Nanobody replacements against a GGDEF domain-containing protein

Target, a GGDEF domain-containing protein or one domain of it: MPIREELEEEDRRVRQLRIAVHLALSVIGQTNMSLPQAQEMVAATRSMALRLFPGKELAFDLIYLPRFRRLLAERFDDSRPILSG

Starting nanobody (VHH): QVQLQESGGGLVQAGGSLRLSCTTSGRTLIIDAVSWFRQAPGEEREFVGAINRLSGSTYYADSVKGRFTISRDNAKNTFYLQMNSLKTEDTAVYYCAAKTGDPSISTPENYDYWGQGTQVTVSS

Here is the predicted structure of the unmutated complex.
């Protein structure tokens, strides 16, 4: 089995994942959607990632999920304090 | 700031079941994970299990695997600990706790927000 073909296939899957994550972050950050809709988009992105990389739940949750969590908090948390005396 | 309140504790016979609830409020979107800990008299707090708020992934201590289940209801900002096949060794005060960062899920020191605790007593 050619090692070069395996590396090229993995490179394609990594690019697909990076594109999907950047797209999901952009859509959540730039469009008018509800919190449940945004959460569904995160779940769909995670499901796609796990189809591309089966068994890598922990890696996704450590690398990408914090970016989504932070974005959701920034966009949907109206109770965040702005000023304190 | 995040507030947590446990409910559902009580007295139950060995072999029985009990469901605890942990209701979260305040800045709940910053929560990374919610965990259950328990503490028997004279013992240190023991990790029971956890759930990642956003992904729903669950993790359990070996002593409770197969008997306890953690779930969530996002609409109510509430997390549940379903306890089945209870043993007298499960007698303890049960706490829910929330963390907003740090990947270590089983270490109590990584949890910034705690409920007041609810007593579970399992009689033989």
């Amino acid at each position: 089995m050619p090692i070069r073909e395996e590396l090229e296939e993995e490179d394609r899957r990594v690019r697909q994942l990076r594109i999907a994550v950047h797209l999901a972050l952009s859509v959540i950050g730039q469009t008018n959607m509800s919190l449940p809709q945004a959460q569904e988009m995160v779940a769909a992105t995670r499901s796609m990632a796990l189809r591309l990389f089966p068994g890598k739940e922990l890696a996704f949750d450590l690398i990408y999920l914090p970016r989504f969590r932070r974005l959701l908090a920034e966009r949907f948390d109206d109770s965040r304090p702005i000023l304190s005396g | 700031q995040v507030q947590l309140q446990e409910s559902g504790g009580g007295l139950v016979q060995a072999g029985g079941s009990l469901r605890l609830s942990c209701t979260t409020s305040g800045r709940t979107l910053i929560i990374d994970a919610v965990s259950w800990f328990r503490q028997a008299p004279g013992e240190e707090r023991e990790f029971v299990g956890a759930i990642n708020r956003l992904s729903g992934s669950t993790y359990y201590a070996d002593s409770v695997k197969g008997r306890f289940t953690i779930s969530r209801d996002n609409a109510k900002n509430t997390f549940y600990l379903q306890m089945n096949s209870l043993k007298t060794e499960d007698t303890a005060v049960y706490y829910c706790a929330a963390k907003t960062g740090d990947p270590s899920i089983s270490t109590p020191e990584n949890y910034d927000y705690w409920g007041q605790g609810t007593q579970v007593t399992v009689s033989s």

The site was a mostly helical surface mixing hydrophobic and charged side chains. From the binder's CDR1, R27 formed a salt bridge with target D77, L29 lay against target L35, A73 and F76, and D32 paired with target R69, which also hydrogen-bonded to the binder's backbone at I30 and T100. From CDR2, L54 sat among target V42, L65, F68, R69 and L72, while binder S55 and S57 met target R46.

All structures and binding effects described here were predicted by computation, not measured in a laboratory. Residues are numbered sequentially along each chain, not by an antibody scheme.

1. Replacing L with I at position 54, in CDR2, sharply decreased predicted affinity. Leucine had occupied the hydrophobic patch around target L65, F68 and L72, and the isoleucine candidate could not be placed reliably. Since the two side chains are isomers, shape probably mattered more than size.

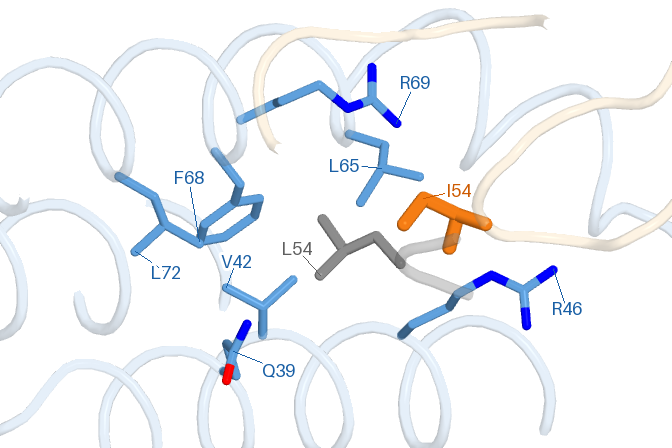
L to I at position 54, with the old side chain gray, the new one orange and target residues, including L65, F68 and L72, blue. Here and below, any dashes link polar atoms that lie close in one sampled model; the text follows the consensus of the predictions, so the two can differ.

2. With R to Y at position 27, in CDR1, predicted affinity decreased greatly. Arginine had paired with target D77, although it lay near the like charge of target R80. Neutral tyrosine cannot form that salt bridge, a possible cause, but no dependable complex emerged to inspect.

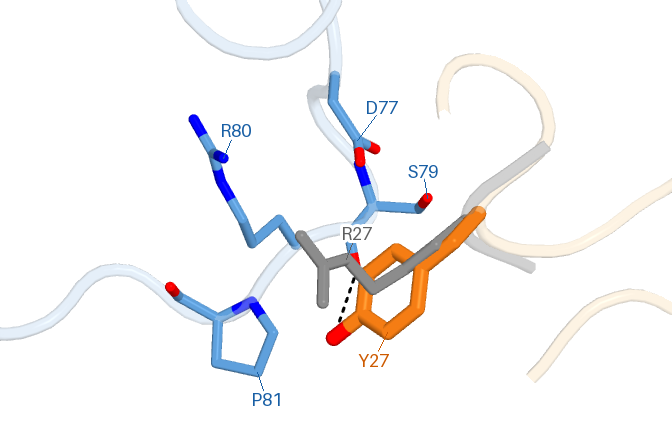
R to Y at position 27, near target D77, R80 and P81.

3. L to F at position 54 brought a large decrease in predicted affinity. The binding geometry became uncertain, perhaps because a rigid ring could not fit where leucine had met target F68 and L72. The starting design remained the running best.

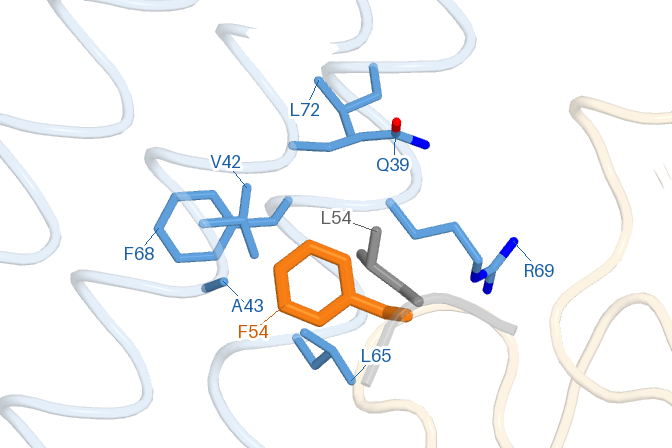
L to F at position 54, laid onto the earlier design's pose beside target L65, F68 and L72.

4. N to F at position 52, in CDR2, greatly increased predicted affinity, and this candidate became the running best. Asparagine had only grazed target L65, whereas phenylalanine packed against target L58, D61, L62 and L65, probably burying a leucine-rich surface that the small polar residue had left open. Binder D32 also gained contact with target P66, and binder Y59 a hydrogen bond to the backbone of target L58.

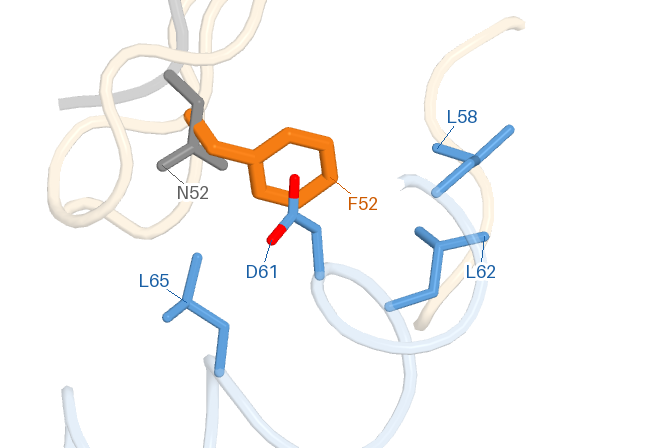
N to F at position 52, with target L58, D61, L62 and L65.

5. After P to G at position 103, in CDR3, predicted affinity increased, and the replacement was carried forward. Both residues merely brushed target L62, so the contacts did not explain the gain. Glycine may have let the loop relax.

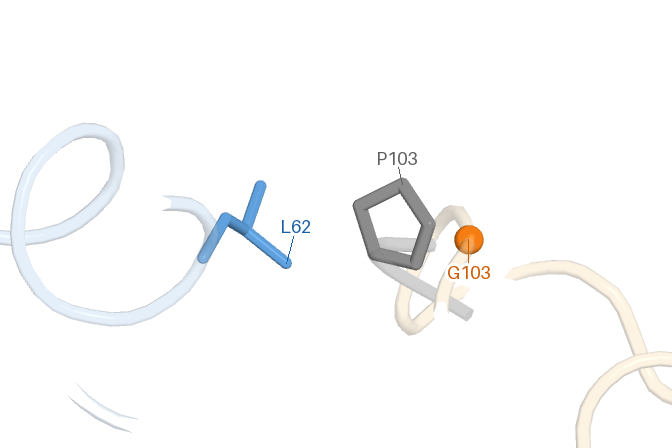
P to G at position 103, beside target L62.

6. D to Y at position 32, in CDR1, decreased predicted affinity steeply. Aspartate had rested against target P66 and R69 and formed a salt bridge with the latter. No trustworthy pose was found with tyrosine, which removed the charge and added bulk.

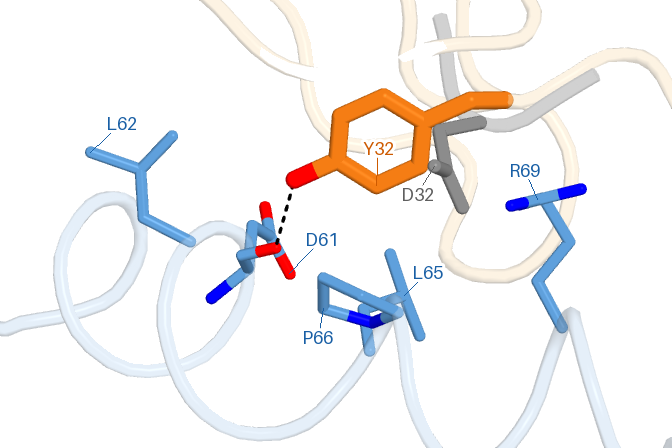
D to Y at position 32, near target L65, P66 and R69.

7. D to V at position 32 also caused a large decrease in predicted affinity, leaving the binder's placement unresolved. Valine is much smaller than tyrosine, so the loss of a negative partner for target R69 was the likelier common cause.

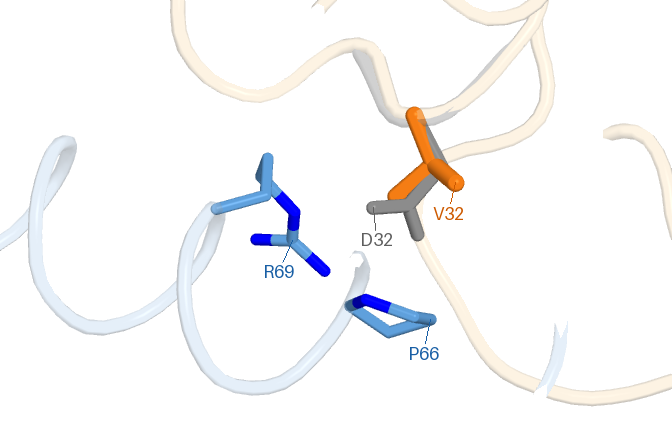
D to V at position 32, overlaid on the earlier design's pose with target P66 and R69.

8. For S to R at position 55, in CDR2, predicted affinity decreased sharply. Serine had touched target R46 and hydrogen-bonded to target D61 in the running best. The candidate gave no convincing complex, plausibly because a long cation beside target R46 brought crowding and repulsion.

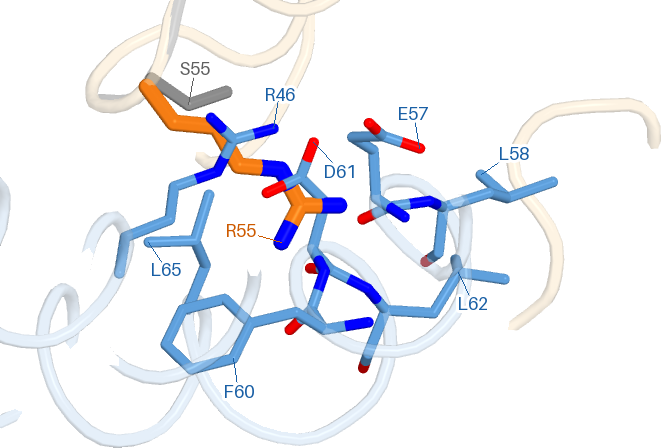
S to R at position 55, laid onto the earlier design's pose near target R46, D61 and L65.

9. S to V at position 55 increased predicted affinity and joined the running best. Valine gave up serine's hydrogen bond to target D61 but packed against target L65 as well as R46. Binder S57 switched its hydrogen bond from target R46 to D61, and binder L54 lost contact with target L65. A small nonpolar group seemed to suit this spot, with a neighbor taking over the polar role.

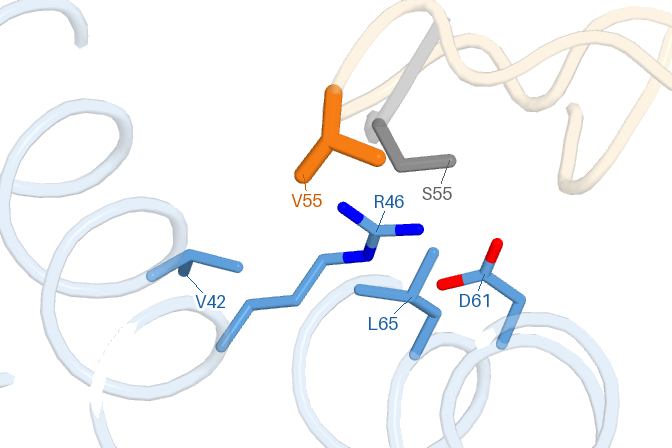
S to V at position 55, with target V42, R46, D61 and L65.

10. Changing F to K at position 52 greatly decreased predicted affinity. Phenylalanine had covered target L58, L62 and L65, and the lysine candidate had no reliable pose. A flexible, charged side chain was presumably a poor match for those leucines, even with target D61 nearby.

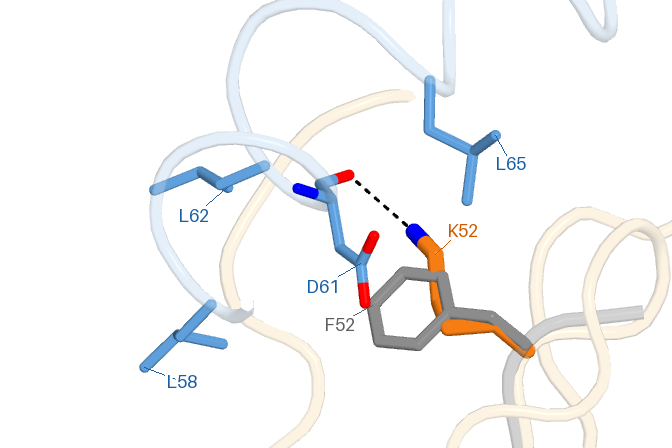
F to K at position 52, among target L58, D61, L62 and L65.

11. V to A at position 55 left predicted affinity about the same, and valine stayed. Alanine kept the contact with target R46 but lost that with target L65. This suggested that being small and nonpolar mattered more here than reaching the leucine.

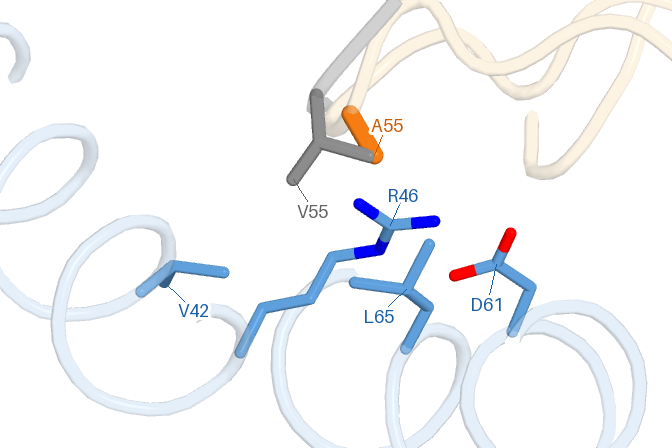
V to A at position 55, near target R46 and L65.

12. F to I at position 52 produced a large decrease in predicted affinity. Of the ring's partners, isoleucine retained only target D61, and binder D32 lost contact with target P66. Hydrophobicity alone was apparently insufficient without the ring's reach across the target's leucines.

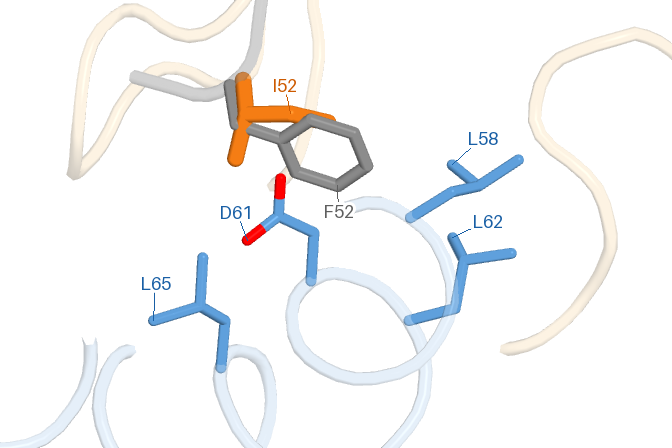
F to I at position 52, with target L58, D61, L62 and L65.

13. With L to F at position 29, in CDR1, predicted affinity was essentially unchanged, so leucine was retained. The ring added target L35 and L72 to the existing contacts with A73, F76 and D77, and binder L54 reached target V42. However, target R69 lost its hydrogen bond to the backbone of binder I30 and its packing with binder D32, which may have offset the gains.

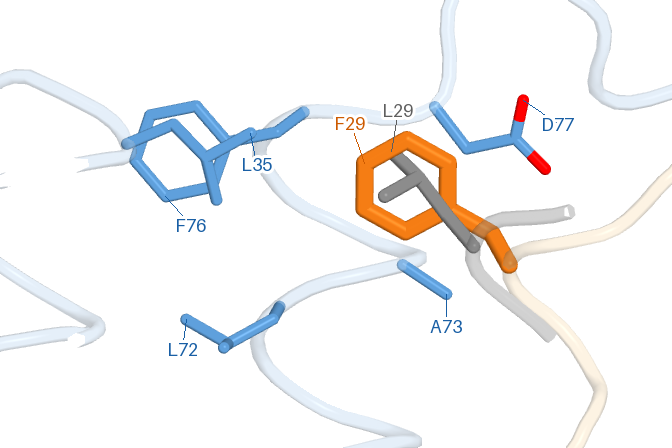
L to F at position 29, near target L35, L72, A73 and F76.

14. Y to I at position 59, in CDR2, strongly decreased predicted affinity. Tyrosine had lain against target E57 and L58, hydrogen-bonding to their backbones and to target D61. Isoleucine kept only the packing with target L58, while binder L54 traded target R69 for V42 and L65. The lost hydrogen bonds were the likeliest cause.

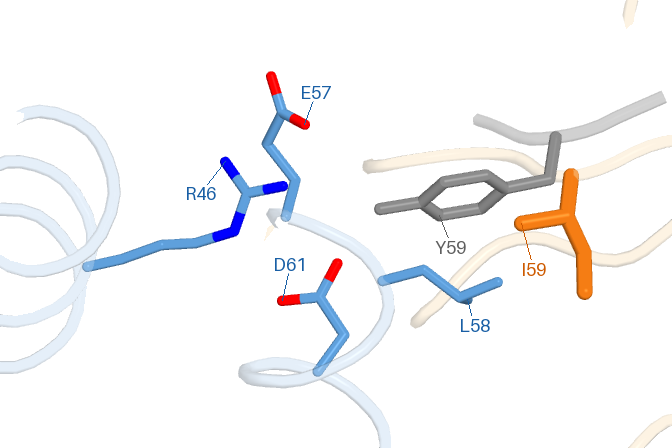
Y to I at position 59, with target E57, L58 and D61.

15. Replacing S with I at position 57, in CDR2, decreased predicted affinity by a wide margin. Serine had hydrogen-bonded to target D61, and no clear binding mode emerged with isoleucine. Either the missing hydroxyl or the extra bulk could have been responsible.

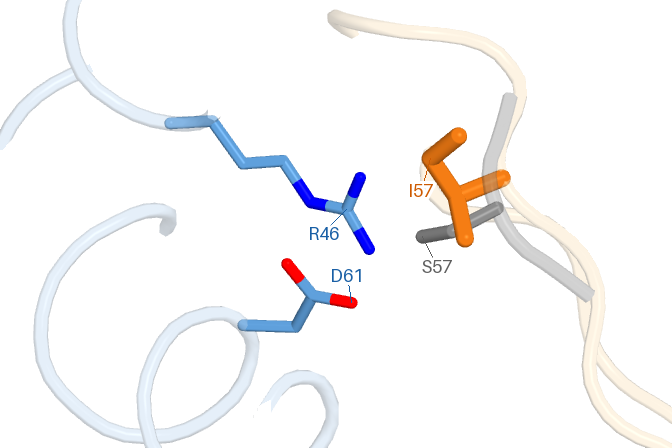
S to I at position 57, beside target R46 and D61.

16. V to Y at position 55 led to a steep decrease in predicted affinity. Tyrosine still met target R46 but touched A43 instead of L65. Binder L29 lost target A73 and F76, and binder L54 lost target R69, suggesting that the large ring had shifted the binder across the site.

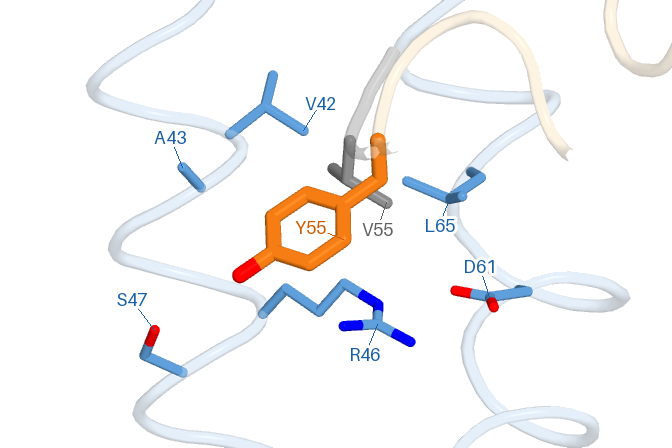
V to Y at position 55, near target A43, R46 and L65.

17. After L to W at position 54, predicted affinity decreased greatly. Tryptophan kept target R69 and L72 and reached L35 and Q39, but lost F68. Together with the isoleucine and phenylalanine candidates, this pointed to a patch suited to leucine's particular shape.

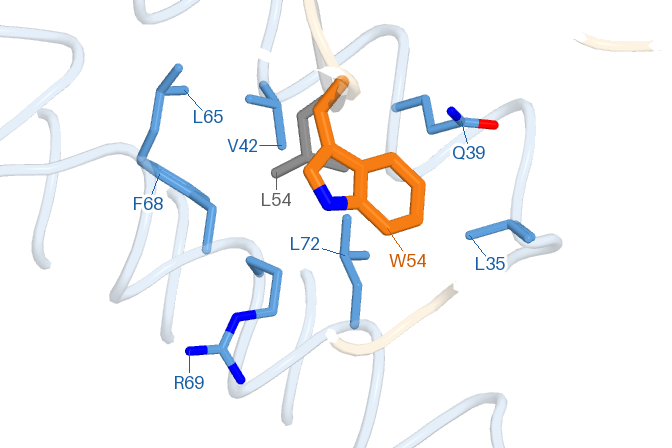
L to W at position 54, with target L35, Q39, F68, R69 and L72.

18. I to W at position 30, in CDR1, made no appreciable difference to predicted affinity and was not carried forward. The backbone hydrogen bond to target R69 persisted, while tryptophan added packing with target A73 and E74 and a hydrogen bond to D77. Binder L54 also gained target V42. Why the extra contacts brought no benefit was unclear.

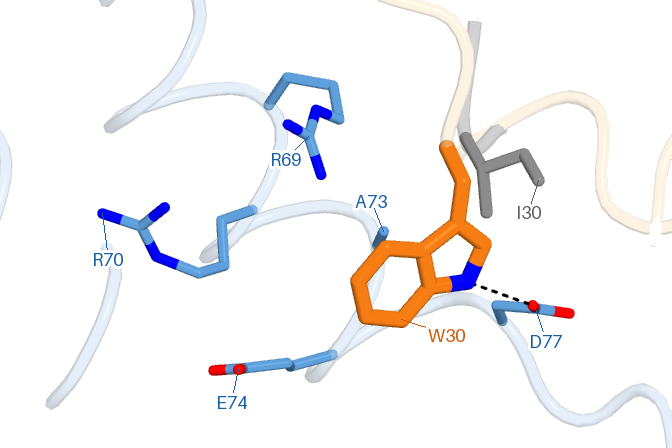
I to W at position 30, near target R69, A73, E74 and D77.

19. R to D at position 27 decreased predicted affinity, and arginine stayed. It had formed a salt bridge with target D77 and lain against R80 and P81, whereas aspartate put a like charge near D77. Binder L29 also lost target A73 and F76. Both replacements at position 27 suggested that the salt bridge mattered, though charge did not explain why tyrosine had cost more.

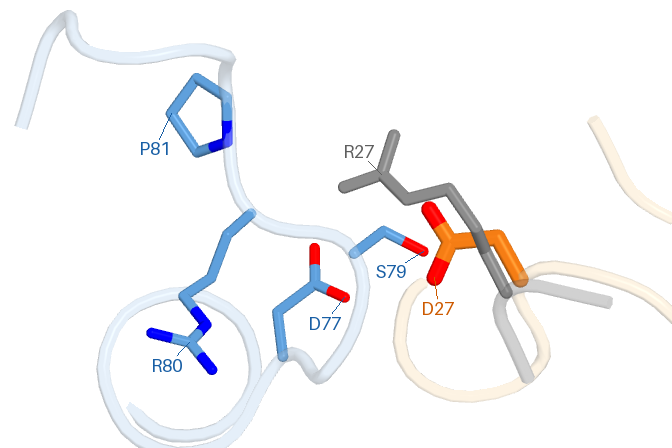
R to D at position 27, with target D77, R80 and P81.

The best design overall combined N to F at position 52, S to V at position 55 and P to G at position 103, and its predicted affinity was far above that of the start.

Final sequence: QVQLQESGGGLVQAGGSLRLSCTTSGRTLIIDAVSWFRQAPGEEREFVGAIFRLVGSTYYADSVKGRFTISRDNAKNTFYLQMNSLKTEDTAVYYCAAKTGDGSISTPENYDYWGQGTQVTVSS

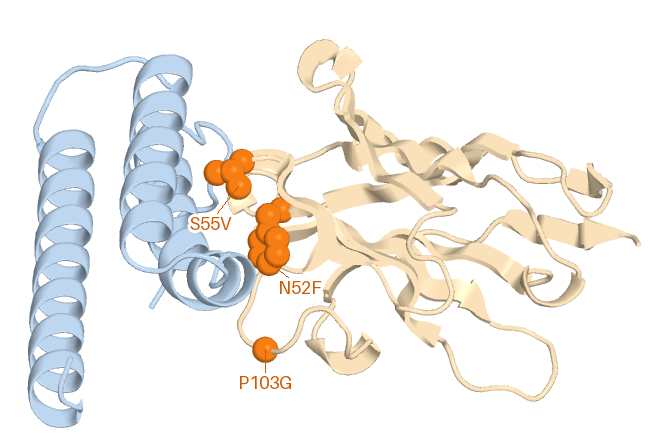
The whole final complex, with the target pale blue, the binder pale orange and the side chains that differ from the start as orange spheres.

Against this target, the predictions favored closely fitted hydrophobic residues in CDR2: phenylalanine at 52 across target L58, L62 and L65, leucine at 54 against target F68 and L72, and a small nonpolar residue, valine or alanine, at 55. Around them, they favored specific polar partners: binder R27 for target D77, binder D32 for target R69, binder S57 for target D61, and binder Y59 for target D61 and the backbone of E57 and L58. Glycine was preferred to proline at binder position 103, while positions 29 and 30 accepted larger aromatic residues without benefit. The predictions argued against bulk at 55, lysine or isoleucine at 52, reshaping the leucine at 54, and giving up the charged or hydrogen-bonding side chains at 27, 32, 57 and 59.